The binder, a nanobody, covers a patch of a Flavobacteriaceae methyltransferase where helical segments and loops border a short strand. The patch presents hydrophobic and aromatic side chains, exposed backbone and a few charges. The structures and binding effects described here are a prediction model's estimates, and none is a measured result.

Target sequence, possibly a single domain: MDLKVYTHQEYKRYCLAEGSQHIVSEFALFQILKLIQKYNIKKILEVGVGIGTISGSILMYSRLEDLSLKVSGTEANSFCLNQIPQNLNGDYNQMNLYRDVRDLPNEEEYELVIIDGGENNLLEIKRKLVRCGIVVIEGDRADQVELVRKIFPRSRYVQLISLERNGEYSVKNTDDYQGGLKVIFTDPTIRHHFHWLKLKIITKLDFYNRKISK

Starting nanobody: QVQLVESGGGLVQAGDSLRLACAASGITFSFYAMGWFRQAPGKEREYIARISKDGSITYYADSVKGRYTISRDNAKNTAYLQMNSLKPEDTANYYCAASLVEGRGETEEYYAYWGQGTQVTVSS

In silico complex, binder last:
């Protein structure tokens, strides 16, 4: 499967959904799917599911690639809770949805935690993350990055940025670059460390390219 | 239009059994965890039991544990509450409720839709 083409199609579909004003960026969605593929991630938690753009895209990816990915999510907003089943349709049967991170089963651990919203219970994430798990944060959330890095003091952090602006199909402003993704390797393996170094270099080059781009 | 309709209430003697049913319409029933609550006269509504979307996990309040059994039939869009060894203290209006989230769900804010209730009266 071509993840960039898949991501583009799914992002456009969710842009047409009701309540789509604050969905994940197309770039960030693509980067999340790349991490899942690269590390063969099987168990995912999304904190702040919204209308289901990320979780729904992961579940459909899992079905189309005949994978057995397990996706759990938290969402407390009534409007979003009502939209998720409609947007995920049959794939909703494969999602474990909770109101709050404190409602997650005590025995469940996750390899990837996706944070997309305000969350006061980030310490609970430590108990839910497998050793050497990955945390990603969507949006302008420097405070959340700082807190997660306090929780995981040996972590390695990189912010990924896009060189592409939002397309005309997007719910976002076409004058803005697509939103980036903050990636935290909480207790990095050797493979994580080298990947983090590569991403740091790429991000530095991408910032430079934004500056010289007309 | 979403509707939850309870049935099976009535007047019984202490020690008897009753089976309540909650028929759902206007929703995709398999997307919802189901709960039962009750309200005795002059008291606040009390959580009783909950069953997960696929029926694999059940939860009970301590006051009814061992006496009540929650179940569901997703093909019939119906949840059930089997109540055994009924006591006069079980006298209440019984409500079913539907929730889009999993977990213990012990408070009312976890539930999006509510039935109108069915009265259970247990005489001594």
């Amino acid at each position: 499967m071509d993840l960039k083409v898949y991501t583009h199609q799914e992002y456009k579909r969710y842009c047409l959904a009701e309540g789509s004003q604050h969905i994940v960026s197309e770039f960030a969605l693509f980067q999340i799917l790349k991490l899942i593929q690269k590390y063969n991630i099987k168990k995912i938690l999304e904190v702040g599911v919204g209308i289901g753009t990320i979780s729904g895209s992961i579940l459909m990816y899992s079905r189309l690639e005949d994978l057995s990915l397990k996706v759990s999510g938290t969402e407390a907003n009534s409007f979003c809770l009502n939209q998720i089943p409609q947007n995920l349709n049959g794939d909703y049967n494969q999602m474990n949805l909770y109101r709050d991170v404190r409602d997650l089963p005590n025995e469940e651990e996750y390899e990837l935690v996706i944070i997309d919203g305000g969350e006061n219970n980030l310490l609970e994430i430590k108990r839910k993350l497998v050793r050497c798990g990955i945390v990603v944060i969507e949006g302008d959330r420097a405070d959340q990055v700082e807190l997660v890095r306090k929780i995981f003091p040996r972590s390695r952090y990189v912010q990924l940025i896009s060189l592409e602006r939002n397309g005309e199909y997007s719910v976002k402003n076409t004058d803005d670059y697509q939103g980036g993704l903050k990636v935290i390797f909480t207790d990095p393996t050797i493979r994580h460390h080298f990947h983090w170094l590569k991403l740091k270099i790429i991000t530095k080059l991408d910032f430079y390219n934004r500056k010289i781009s007309k | 239009q979403v509707q939850l309709v309870e049935s099976g209430g009535g007047l019984v003697q202490a020690g008897d059994s009753l089976r309540l049913a909650c028929a759902a319409s206007g929703i995709t029933f398999s997307f919802y965890a189901m709960g039962w609550f009750r309200q005795a006269p002059g008291k606040e509504r009390e959580y009783i039991a909950r069953i997960s979307k696929d029926g694999s996990i059940t939860y009970y309040a301590d006051s009814v544990k061992g006496r009540y059994t929650i179940s569901r039939d997703n093909a019939k869009n119906t949840a059930y509450l089997q109540m055994n060894s009924l006591k006069p203290e079980d006298t209440a209006n019984y409500y079913c409720a539907a929730s889009l989230v999993e977990g213990r769900g012990e408070t009312e804010e976890y539930y999006a839709y509510w039935g109108q209730g069915t009265q259970v009266t247990v005489s001594s």

Numbering is sequential along each chain, with no antibody scheme applied. At the start, binder F31 in CDR1 lies against a helical stretch of the target, and K53 in CDR2 reaches the target backbone. CDR3 supplies the rest through L100, V101, E102, E109 and Y110. Every mutation is in the binder and is made on the current lead, initially this starting sequence.

The first design is F31Y/Y110D. F31 rests against target P85, Y92 and N93, while Y110 contacts target R99 and D103 and hydrogen-bonds to the latter. The predicted interaction with the target suffers, and the pair is set aside. Y31 adds a hydrogen bond to the backbone of target N89. D110 forms a salt bridge with target R99 but gives up D103, and binder V101 loses R99. The exposed salt bridge may be poor compensation for the ring, though neither mutation is isolated.

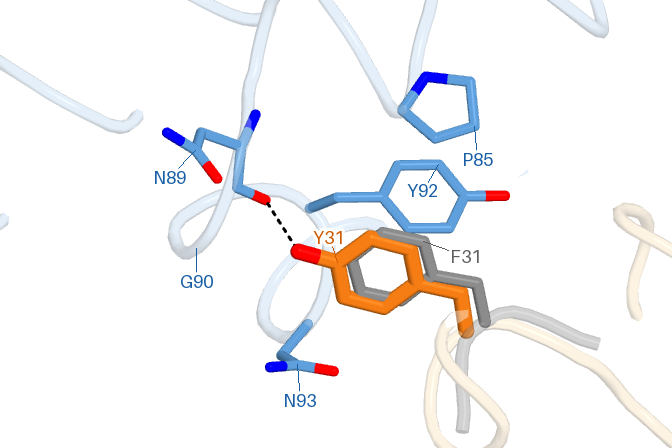
F31Y beside target P85, N89, G90, Y92 and N93, with the old side chain gray, the new one orange and target residues blue. The close-ups each come from a single predicted structure, whose polar contacts are dashed; the text follows the consensus of the predictions, so the two can differ.

K53F/L100Y replaces a lysine bonded to the backbone of target M95 and a leucine nestled against target L81 and N82. This variant is dropped, as it is predicted to bind far worse. The model cannot place it reliably. Phenylalanine has no side-chain hydrogen-bond donor, and tyrosine may crowd the leucine's site, so either could be responsible.

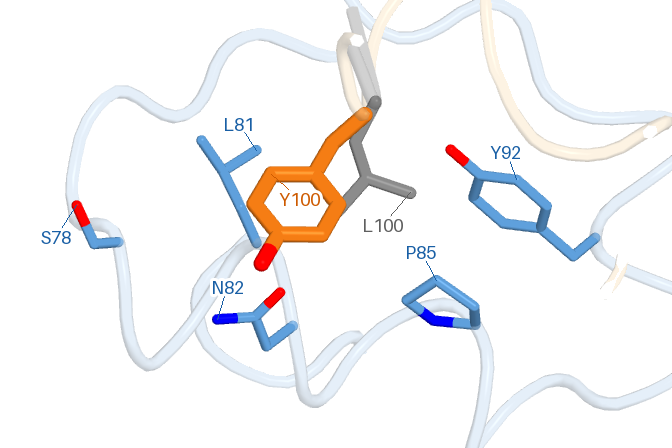
L100Y laid onto the earlier design's pose, with target S78, L81, N82, P85 and Y92.

G103I alters a CDR3 glycine that only grazes target Y98 and D103. Introducing it decreases the predicted affinity, and the lead stands. No dependable binding mode emerges. The loop may need glycine's backbone freedom, or there may be no room for a branched side chain.

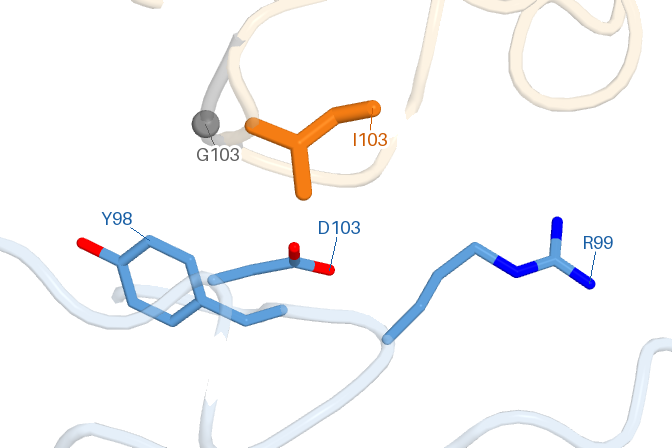
G103I near target Y98, R99 and D103.

K53I/E109D changes the lysine at target M95 and a glutamate that lies along target R99 and bonds to it through its own backbone. Built from the current lead, the variant is predicted to be much the weaker binder and is discarded. Its placement is uncertain. Isoleucine cannot replace the lysine's hydrogen bond, and the shorter aspartate may cover less of the arginine, but their effects cannot be separated.

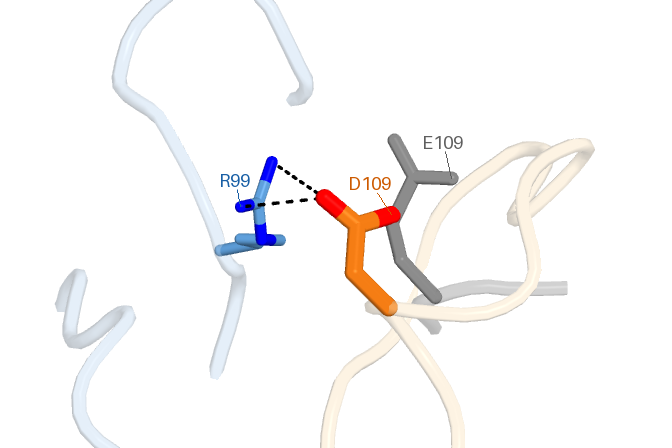
E109D beside target R99.

S52N affects a CDR2 serine with no persistent target contact. The modelled interaction is essentially unaffected, and serine stays. The asparagine also makes no lasting contact, which probably explains the indifference.

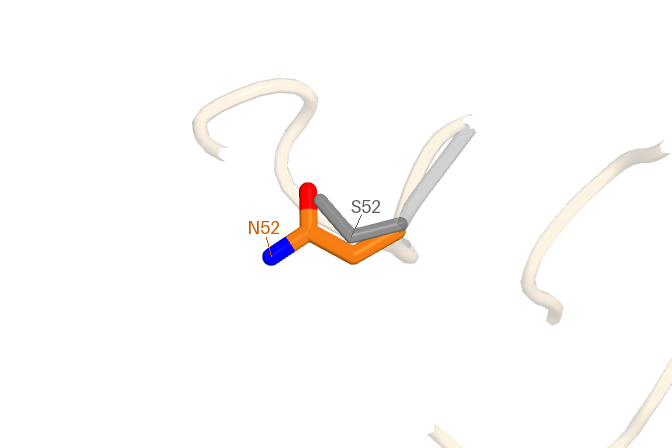
S52N, with no target residue close enough to be drawn.

K53W/V101W replaces the same lysine and a valine seated among target L81, L97, Y98 and R99. This variant is dropped, with far worse binding expected. No convincing complex is found. Tryptophan could be too large at either site, although the removal of K53, shared with two earlier designs that lacked a reliable pose, may be sufficient.

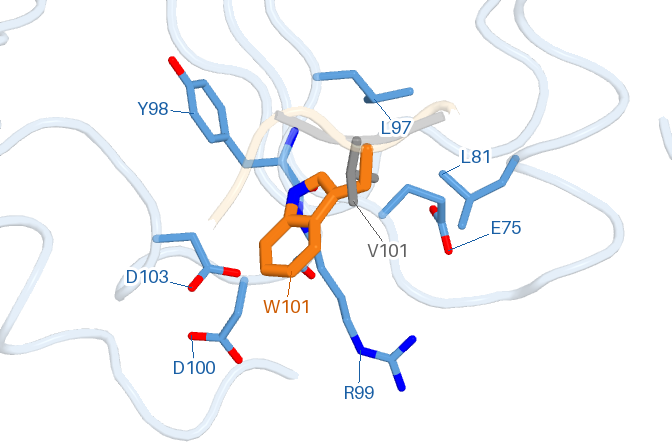
V101W laid onto the earlier design's pose, with target E75, L81, L97, Y98, R99, D100 and D103.

F31Y/Y113H combines the change at target P85, Y92 and N93 with one at a CDR3 tyrosine that brushes target N82. Introducing the pair increases the predicted affinity, and it becomes the current lead. Y31 stays against target P85 and Y92 and bonds to the N89 backbone, while H113 has no stable contact. The gain could come from the hydroxyl or from an indirect effect of H113. The contrast with the first design suggests that Y110D was the liability there.

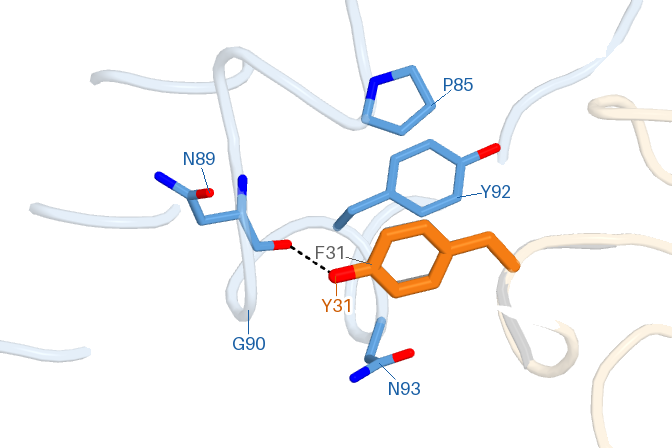
F31Y with target P85, N89, G90, Y92 and N93.

S30Y/Y31D changes a serine that skims target N93 and the tyrosine lying against target P85 and Y92. Relative to the current lead, it is computed to be a far weaker binder and is not kept. The model settles on no trustworthy arrangement. A small, charged aspartate seems ill suited to covering proline and tyrosine rings, and bulk at binder position 30 may also interfere.

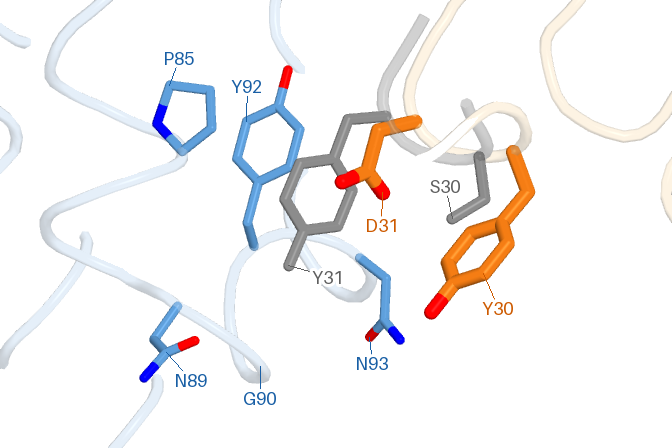
Y31D and S30Y near target P85, N89, G90, Y92 and N93.

S30T/L100V alters that serine and the leucine at target L81 and N82, whose backbone bonds to target Y92. The predicted interaction suffers, leaving the lead unchanged. T30 remains peripheral. V100 keeps the backbone bond and target L81, but trades N82 for P85. A shorter side chain that branches near the backbone may fit this helix less well, though S30T could contribute.

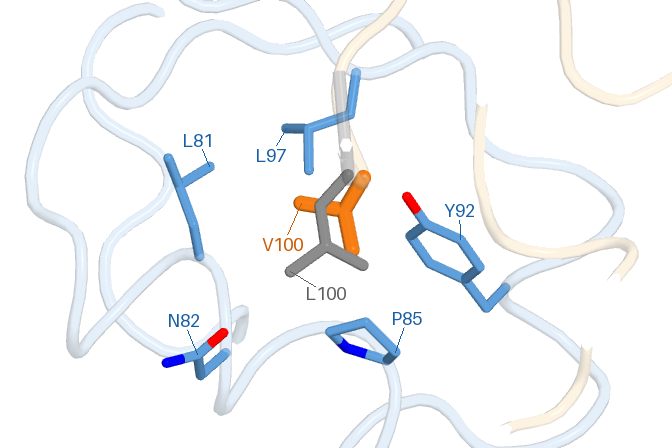
L100V among target L81, N82, P85, Y92 and L97.

Y31R/L100I replaces the tyrosine at target P85, N89 and Y92 and the leucine at target L81 and N82. The variant is predicted to bind worse and is dropped. R31 preserves the bond to the target N89 backbone and the Y92 contact but loses P85. I100 keeps its backbone bond and touches target L81, P85 and Y92, without N82. Loss of the ring, branching at binder position 100, or both may account for the decline.

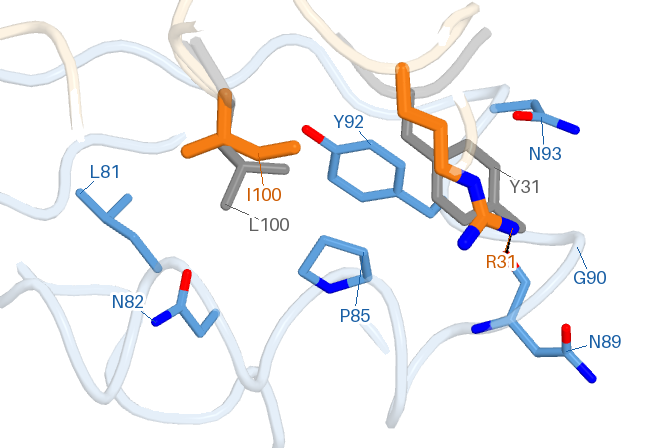
L100I and Y31R with target L81, N82, P85, N89, G90, Y92 and N93.

V101Y enlarges the valine surrounded by target L81, L97, Y98 and R99. Introducing it raises the predicted affinity, and it joins the current lead. Y101 retains those neighbors and hydrogen-bonds to the backbone of target E75. Nearby, binder K53 bonds to the backbones of target Y92 and M95, L100 moves from target N82 to P85, and E109 loses its backbone bond to target R99. The ring probably fills the site more completely while delivering its hydroxyl to a polar partner.

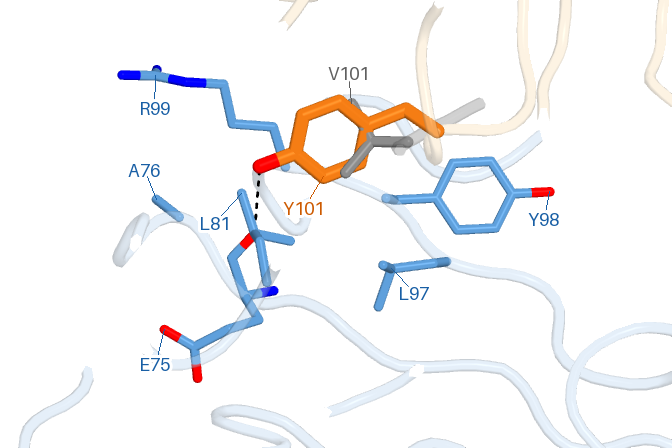
V101Y among target E75, A76, L81, L97, Y98 and R99.

K53N shortens the residue bonded to the backbones of target Y92 and M95. Made from the current lead, this variant is predicted to be far weaker and is rejected. N53 holds no lasting contact, the binder shifts, and L100 leaves target L81. Polarity alone appears insufficient: the position seems to need length, positive charge or both to engage the backbone carbonyls. This also fits the designs carrying F, I or W here.

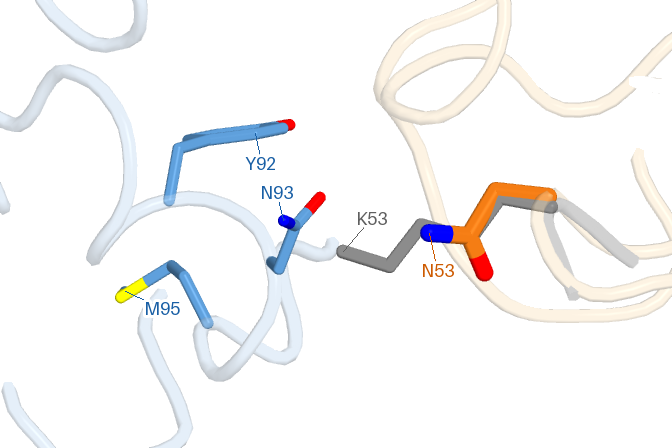
K53N near target Y92, N93 and M95.

Y31M/E102Y changes two interface residues. In the current lead, Y31 covers target P85, Y92 and N93 and bonds to the N89 and G90 backbones, while E102 contacts target N96 and Y98 and pairs backbone to backbone with L97. The modelled interaction suffers severely, and neither mutation is retained. M31 touches target P85, N89 and Y92 without hydrogen bonding, and Y102 reproduces the glutamate's contacts. Losing the ring or the negative charge may matter, but the contacts do not explain so large a decline.

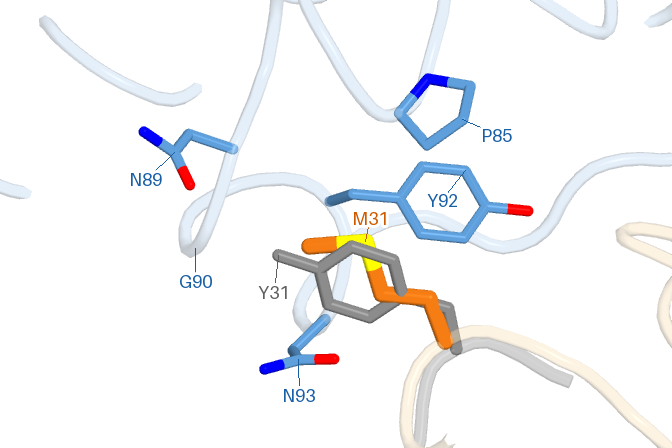
Y31M with target P85, N89, G90, Y92 and N93.

K53R/L100Q replaces the lysine bonded to the target Y92 and M95 backbones and the leucine now against target L81, P85 and Y92. The variant is predicted to bind better and is kept as the current lead. R53 extends the backbone bonding to target N93. Q100 still lies against target L81 and hydrogen-bonds to its backbone and to Y92, while binder Y31 loses target N93. Both new side chains are long and end in hydrogen-bond donors, which plausibly suits this exposed backbone, but neither can be credited alone.

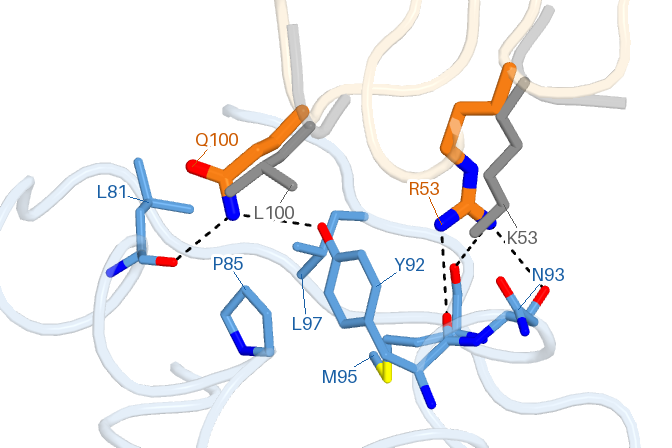
L100Q and K53R with target L81, P85, Y92, N93, M95 and L97.

Y31P/Y101V replaces the tyrosine at target P85, N89 and Y92 and the one at target E75, L81 and L97 to R99. Introducing the pair sharply decreases the predicted affinity, so both tyrosines stay. P31 touches only target Y92, and V101 loses target E75 and L81. Binder Q100 rearranges its hydrogen bonds, and E102 loses target N96. Reduced coverage at both sites is the likely cause, and proline may also distort CDR1.

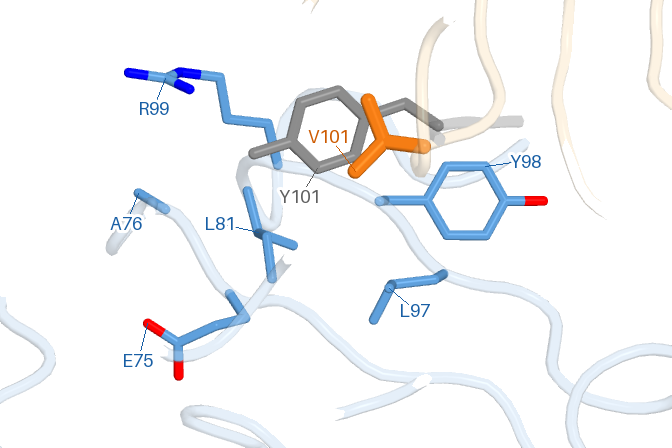
Y101V among target E75, A76, L81, L97, Y98 and R99.

Y31F/S52N removes the hydroxyl bonded to the target N89 backbone and changes the serine that has no stable contact. The variant is computed to be neither stronger nor weaker than the current lead, which is retained. F31 rests against target P85, Y92 and N93, and N52 again has no steady partner. Since S52N alone was neutral, the ring at binder position 31 probably matters more than its hydroxyl. This leaves the source of the F31Y/Y113H gain unresolved.

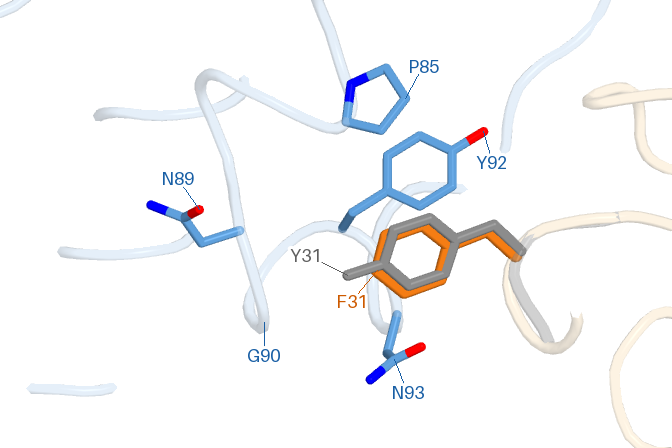
Y31F with target P85, N89, G90, Y92 and N93.

The best design overall is F31Y/K53R/L100Q/V101Y/Y113H. It is predicted to bind far better than the starting nanobody, with a confidently modelled interface.

Final sequence: QVQLVESGGGLVQAGDSLRLACAASGITFSYYAMGWFRQAPGKEREYIARISRDGSITYYADSVKGRYTISRDNAKNTAYLQMNSLKPEDTANYYCAASQYEGRGETEEYYAHWGQGTQVTVSS

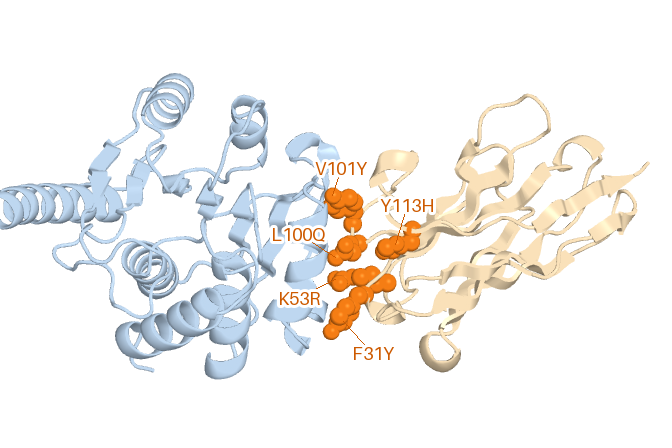
The final complex, with the target pale blue, the binder pale orange and side chains that differ from the start as orange spheres.

The predictions favor a binder that lays aromatic rings on this target's nonpolar surfaces and reaches its exposed backbone with hydrogen-bond donors. The clearest preferences, each supported by a single mutation, are tyrosine over valine at binder position 101, spanning target E75, L81 and L97 to R99; a long, positively charged side chain at 53, directed at the backbone of target Y92 to M95; and glycine over isoleucine at 103. Position 31 appears to need tyrosine or phenylalanine against target P85 and Y92. At 100, glutamine is favored together with R53, and leucine is also accommodated. Binder E102, paired with the target strand at L97, and E109 and Y110, at target R99 and D103, complete the interface, while position 52 accepts serine or asparagine.

The predictions argue against short or hydrophobic residues at binder position 53. On weaker evidence from paired mutations, they also disfavor nonaromatic residues at 31, valine, isoleucine or tyrosine at 100, tyrosine at 102, and aspartate at 109 or 110.